# Antibody mutations against a bacterial dihydrolipoyllysine-residue acetyltransferase

This site asks a binder to cover exposed hydrophobic side chains while accommodating the acidic groups and backbone polar atoms that lie among them. The target is a 79-residue sequence from the dihydrolipoyllysine-residue acetyltransferase component of a bacterial pyruvate dehydrogenase complex, and the binder is an antibody Fv. All structures and binding effects described here are computed, not measured.

Target sequence: MKVEVLLPQWGMGMSEGTITSWLKKVGDRVQEDEPLAEIEAEKATQELESPAAGTLAEILVEEGQETKVRTVIAIIETD

Starting Fv: VH: EVQLVESGGGLVQPGGSLRLSCAASGYTISTHQMNWVRQAPGKGLEWMGWIFLNFSQIIYADSVKGRFTFSLDTSKSTAYLQMNSLRAEDTAVYYCARASDYHGLQYWGQGTLVTVSS VL: DIQMTQSPSSLSASVGDRVTITCKASQNVNSFLAWYQQKPGKAPKALIYSASSLQSGVPYRFSGSGSGTDFTLTISSLQPEDFATYYCQQYDSSPFTFGQGTKVEIK

Binder residues are marked HC (heavy chain) or LC (light chain) and numbered sequentially along each chain; unmarked residues belong to the target. Initially, CDR-H2 covers W10, M12 and Q46, CDR-H3 spans L6, P8 and P51 and reaches E32 and D33, and the light chain meets L6 and R70. Each candidate is made from and compared with the current lead, beginning with this Fv.

## HC S56G and HC Y102H

Predicted affinity after these mutations stands far below that of the current lead. HC S56 in CDR-H2 has no lasting contact, whereas HC Y102 in CDR-H3 rests against L6, L48 and P51 and hydrogen-bonds to the L6 backbone. The candidate yields no reliable binding geometry, so its contacts cannot explain the loss.

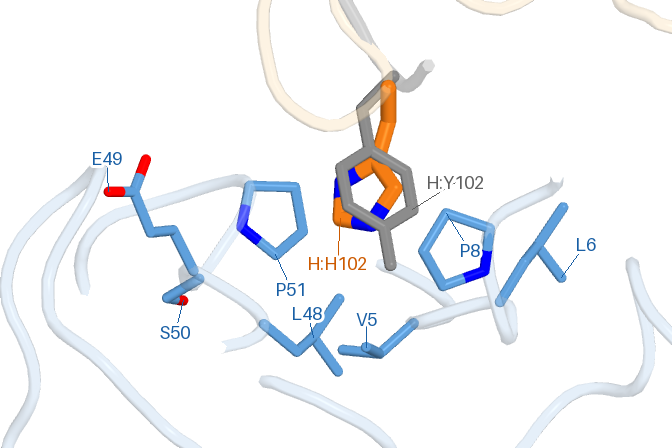
HC Y102H, overlaid on the earlier design's pose, with the old side chain gray, the new one orange, and target residues including L6, L48 and P51 blue. These views use one predicted model apiece and draw its polar contacts as dashes; only those that persist from model to model count as bonds in the text.

## HC N54G, HC F55M, HC H103L and LC F32Y

In the model, this variant seems to bind far less strongly than the current lead. Every mutation alters a contact residue: HC N54 hydrogen-bonds to Q46, HC F55 covers W10, A41, A44 and Q46, HC H103 meets E32 and P51, and LC F32 touches L6 and R70. No dependable pose emerges, and the cause remains unresolved.

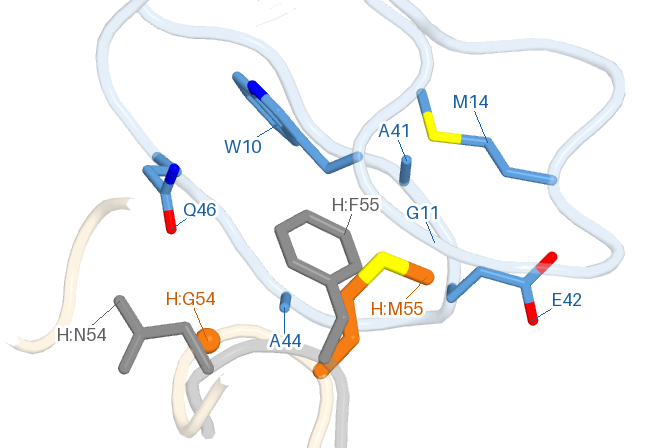
HC F55M and HC N54G near W10, A41, A44 and Q46.

## HC T31L and LC S31F

This variant is predicted to associate about as readily as the current lead, which is retained. In CDR-H1, HC L31 keeps its backbone hydrogen bond to Q46, an interaction that needs no particular side chain. LC F31 newly touches L6 and HC N54 bonds to the T45 backbone, but HC H32 loses its hydrogen bond to E49. These changes may cancel.

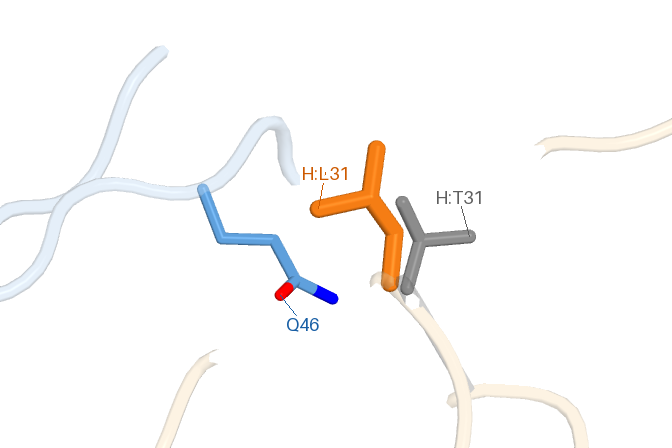
HC T31L beside Q46.

## HC Y102H and HC Q106K

With these CDR-H3 mutations in place, the binder is predicted to bind better and becomes the current lead. HC K106 replaces a hydrogen bond to E32 with salt bridges to E32 and D33, a plausible benefit of placing a cation beside adjacent acids. HC H102 keeps the L6 backbone bond and the packing on L6 and P51, exchanging L48 for V5. Histidine is therefore acceptable here, although neither mutation's contribution is isolated.

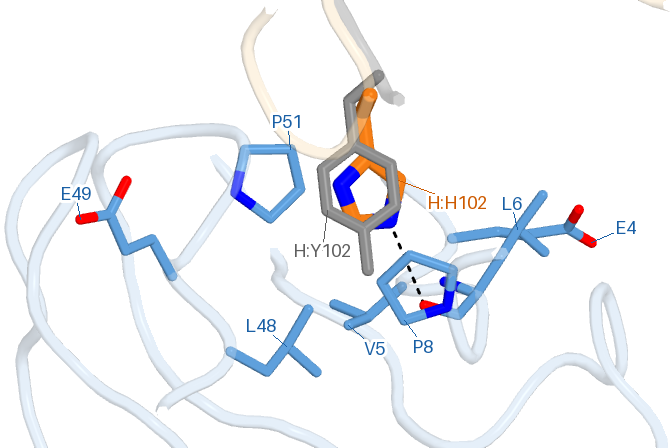
HC Y102H among V5, L6, L48 and P51.

## HC T31L, HC S56G, LC S53I and LC F96Y

Provided these mutations are present, the binder's hold is expected to tighten, and all are carried forward. LC I53 in CDR-L2 adds hydrophobic contact with M1 and V3, where serine had no persistent contact. HC L31 keeps its backbone bond to Q46, while HC G56 and LC Y96 stay off the target. HC N54 gains a bond to the T45 backbone, and HC D101 no longer crowds the like-charged E49. Added packing and reduced repulsion may both help. The current lead now contains both mutations of the first candidate, showing that context matters.

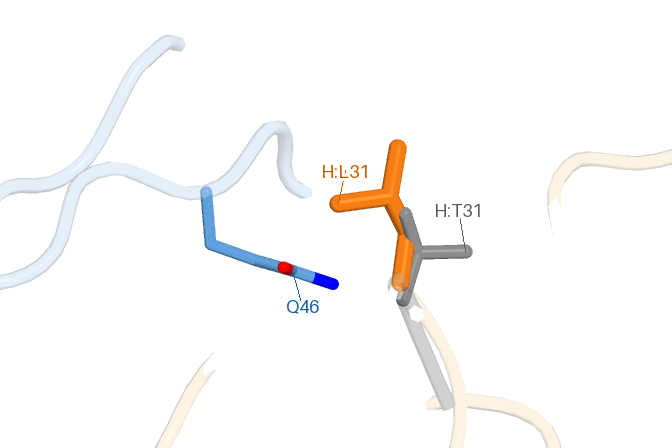
HC T31L next to Q46.

## HC F55Y, HC Q57L, HC H103N and LC Y91D

Carrying these mutations, the Fv is predicted to be a far weaker binder than the current lead. HC Y55 retains W10 and A44 but loses A41, E42 and Q46. HC L57 still touches G11 but gives up M12, whose backbone a leucine side chain cannot hydrogen-bond. HC N103 leaves E32 and P51, and LC D91, like the tyrosine, only grazes R70. HC H102 also loses L6 and HC N54 its T45 bond, suggesting that both loops loosen.

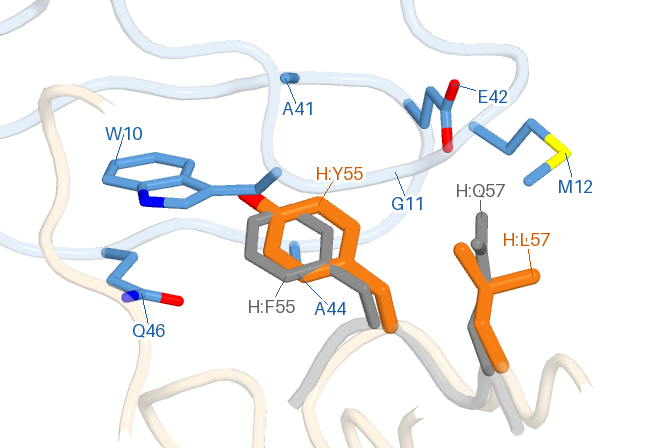
HC F55Y and HC Q57L near W10, G11, M12 and A44.

## HC Q57M and LC D92W

Computed affinity after these mutations stands below that of the current lead. HC M57 still lies against G11 and M12 but lacks glutamine's hydrogen bond to the M12 backbone. In CDR-L3, LC W92 keeps its backbone bond to R70 but replaces a salt bridge with packing. Nonpolar contact apparently does not compensate for these polar interactions together.

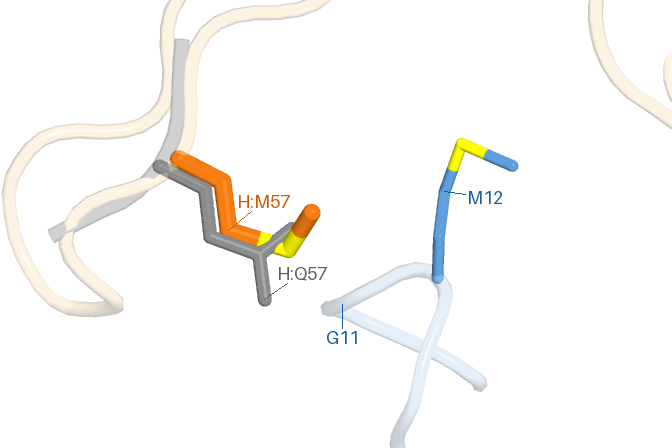
HC Q57M beside G11 and M12.

## HC L31I, HC F52W, HC D101N and LC Q55E

This variant seems, by prediction, to bind less strongly than the current lead. HC I31 adds packing on Q46, but the larger HC W52 loses Q46 and touches only W10. HC N101 keeps aspartate's hydrogen bond to W10 while losing the packing there and the bond to the E49 backbone. LC E55 places an acid near E32, which glutamine only brushed. HC F55 also withdraws from A41 and E42, and HC H103 from E32, so a poorer fit around W10 is only one possible cause.

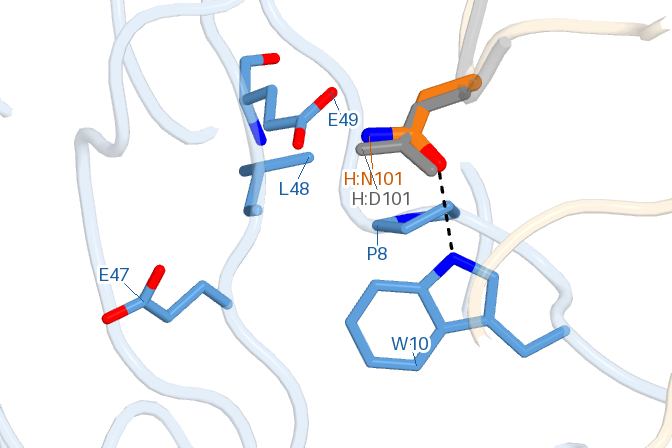
HC D101N among P8, W10, L48 and E49.

## HC L31R and HC N54I

The model has this variant associating as readily as the current lead, and it is not adopted. HC I54 loses asparagine's hydrogen bonds to Q46 and the T45 backbone, but HC R31 supplies bonds to those same partners. Packing by HC F52 and HC F55 thins somewhat. This strand appears to accept polar partners from either CDR-H1 or CDR-H2.

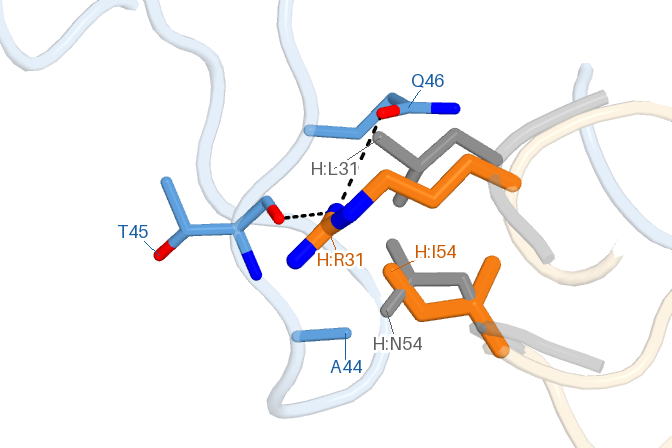
HC N54I and HC L31R along A44, T45 and Q46.

## HC H102I, LC F32E, LC Y49F and LC S56R

With these mutations in place, the binder is expected to bind far worse than the current lead. HC I102 touches only P8, abandoning V5, L6, P51 and the L6 backbone bond. LC E32 loses phenylalanine's packing on L6 and R70. Framework residue LC F49 touches P51 but lacks the hydroxyl that bonded to its backbone. LC R56 turns a hydrogen bond with the target's E32 into a salt bridge, which probably cannot offset uncovering L6.

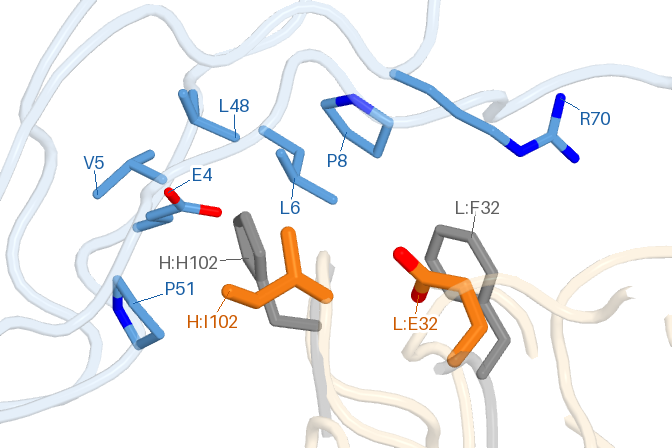
HC H102I and LC F32E around L6, P8, P51 and R70.

## HC G56S, HC H102F, LC N30D and LC S94N

Provided these mutations are present, modelled binding holds steady, leaving the current lead unchanged. HC F102 loses the L6 backbone bond but extends its packing to P8 and L48, suggesting that a flat ring can serve here without that bond. LC N94 newly touches M12, while HC S56 and LC D30 form no lasting contacts.

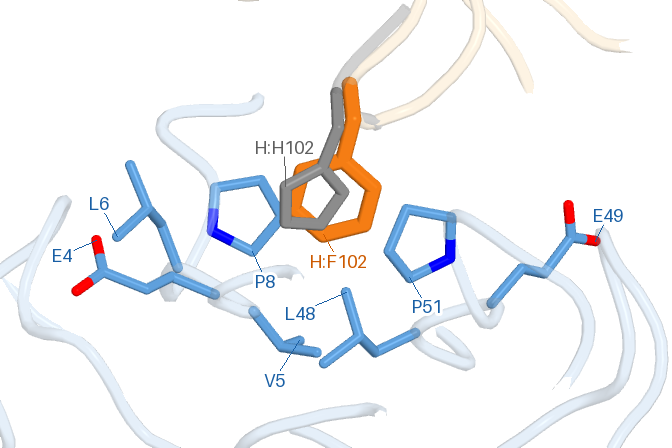
HC H102F among V5, L6, P8, L48 and P51.

## HC Q33R, HC F52H, HC H103F and HC K106R

Carrying these mutations, the Fv is predicted to bind much like the current lead, which stays. HC R33 shifts a hydrogen bond from the W10 backbone to that of Q9, and HC H52 keeps W10 but loses Q46. HC F103 retains P51 packing but loses E32 and the P51 backbone bond. HC R106 takes over that bond and still pairs with E32, while HC R98 picks up D33. HC D101 trades its W10 bond for the Q9 backbone. The interactions appear largely redistributed.

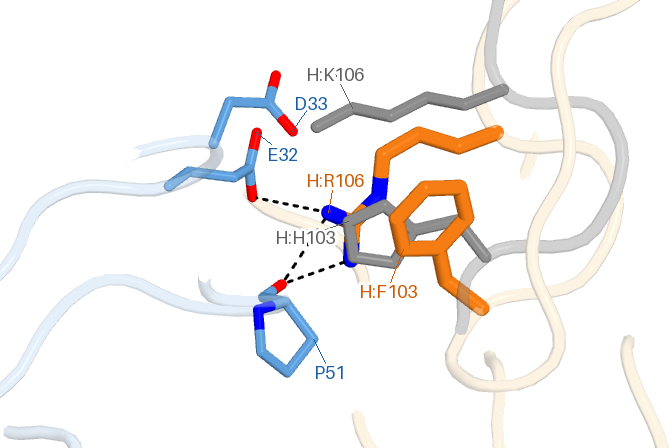
HC K106R and HC H103F near E32, D33 and P51.

## HC I58T, HC A99F, LC Q55E and LC S94N

Predicted affinity after these mutations stands above that of the current lead, and this candidate replaces it. LC N94 adds contact with M12, as it did in an earlier neutral candidate. HC T58 and HC F99 do not engage the target, and LC E55 sits near the like-charged E32. HC D101 loses L48 and E49, and HC H103 loses E32. The contacts do not explain the gain, which might arise from loop support within the Fv.

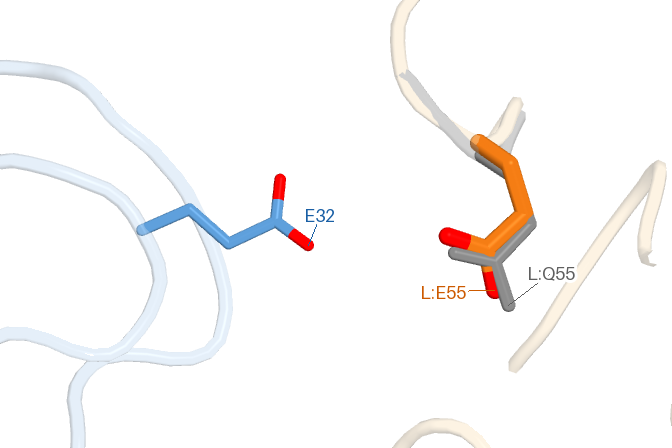
LC Q55E near the target's E32.

## HC F52W, HC Y107L, LC F32Q and LC D92I

By computation, this variant seems to bind far less strongly than the current lead. HC W52 again loses Q46, accompanied by HC F55 leaving A41 and E42, and HC N54 loses its T45 bond. HC L107 cannot make tyrosine's hydrogen bond to D33. LC Q32 only skims L6 and R70, and LC I92 forfeits the R70 salt bridge. Losses across the site probably add up.

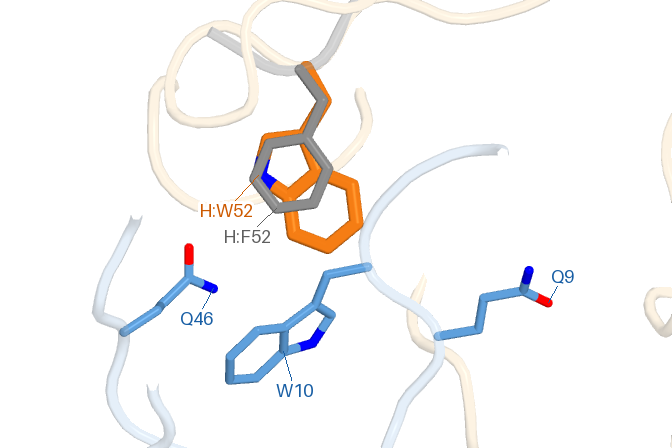
HC F52W beside Q9, W10 and Q46.

## HC I59F, HC D101K, HC K106D and LC F32H

This variant is predicted to associate far less readily than the current lead. The mutations alter HC I59 at M12, HC D101 at P8 and W10, HC K106 at E32, and LC F32 at L6 and R70. No trustworthy complex is obtained. Replacing the lysine partner of E32 with an acid could be repulsive, but this remains an inference.

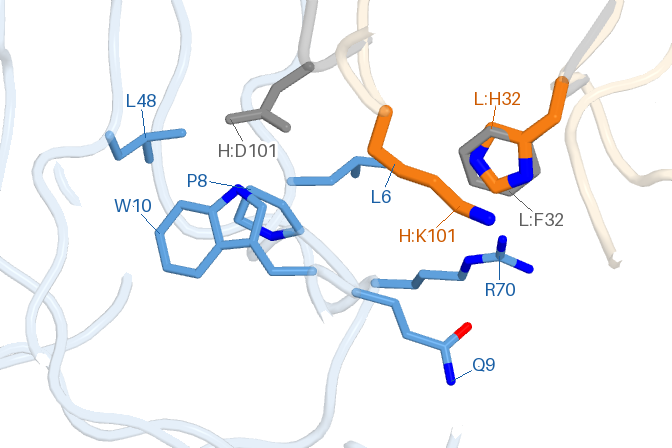
HC D101K and LC F32H, overlaid on the earlier design's pose, near L6, P8, W10 and R70.

## HC F52S, HC N54V, HC H103Y and LC Y49F

With these mutations in place, the binder is modelled to bind far worse than the current lead. The small HC S52 hardly reaches W10. HC V54 touches W10 and Q46 but loses its hydrogen bonds, and HC L31 and HC F55 also release Q46. HC Y103 and LC F49 both lose their bonds to the P51 backbone. New contacts, including HC F55 with G11 and M14 and HC R98 with D33, apparently cannot compensate.

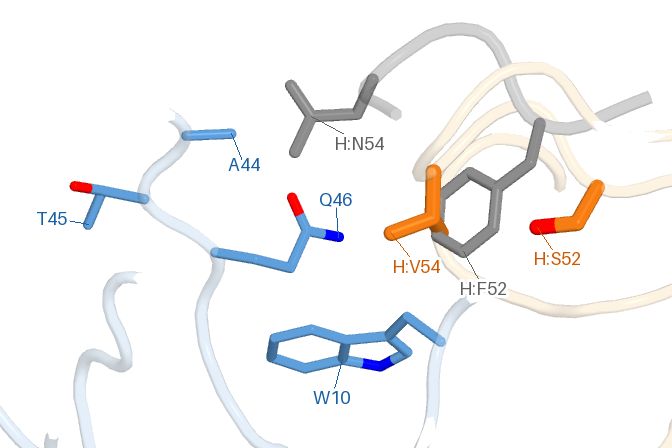
HC N54V and HC F52S near W10, A44, T45 and Q46.

## The resulting design

The best design carries HC T31L, S56G, I58T, A99F, Y102H and Q106K, with LC S53I, Q55E, S94N and F96Y. It is predicted to bind far better than the starting Fv, with a confidently modelled interface.

Final Fv: VH: EVQLVESGGGLVQPGGSLRLSCAASGYTISLHQMNWVRQAPGKGLEWMGWIFLNFGQTIYADSVKGRFTFSLDTSKSTAYLQMNSLRAEDTAVYYCARFSDHHGLKYWGQGTLVTVSS VL: DIQMTQSPSSLSASVGDRVTITCKASQNVNSFLAWYQQKPGKAPKALIYSASILESGVPYRFSGSGSGTDFTLTISSLQPEDFATYYCQQYDSNPYTFGQGTKVEIK

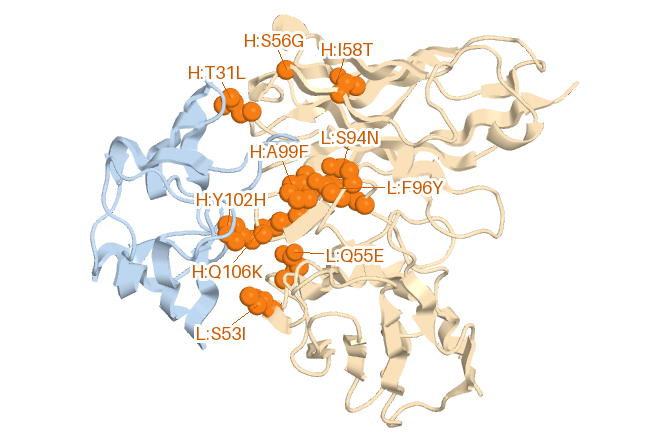
The final complex, with the target pale blue, the binder pale orange, and side chains that differ from the start as orange spheres.

## What this target wants from a binder

The predictions favor aromatic cover for the hydrophobic patches: phenylalanine at HC 52 and HC 55 around W10, a ring at HC 102 against L6 and P51, and LC F32 over L6 and R70. Histidine at HC 52 is tolerated. HC I59 at M12 and LC I53 at V3 extend the nonpolar contact.

They also favor matched polar partners: lysine or arginine at HC 106 for E32, HC Y107 for D33, LC D92 for R70 and HC D101 for W10. The T45–Q46 strand suits HC N54, or alternatively arginine at HC 31. HC Q57 satisfies the M12 backbone, and HC H103 and LC Y49 that of P51.

The predictions disfavor tryptophan or serine at HC 52, isoleucine at HC 102, polar replacements of LC F32, an acid at HC 106, and removing polar interactions without supplying substitutes. Because every candidate combines mutations, these preferences are inferences rather than isolated effects.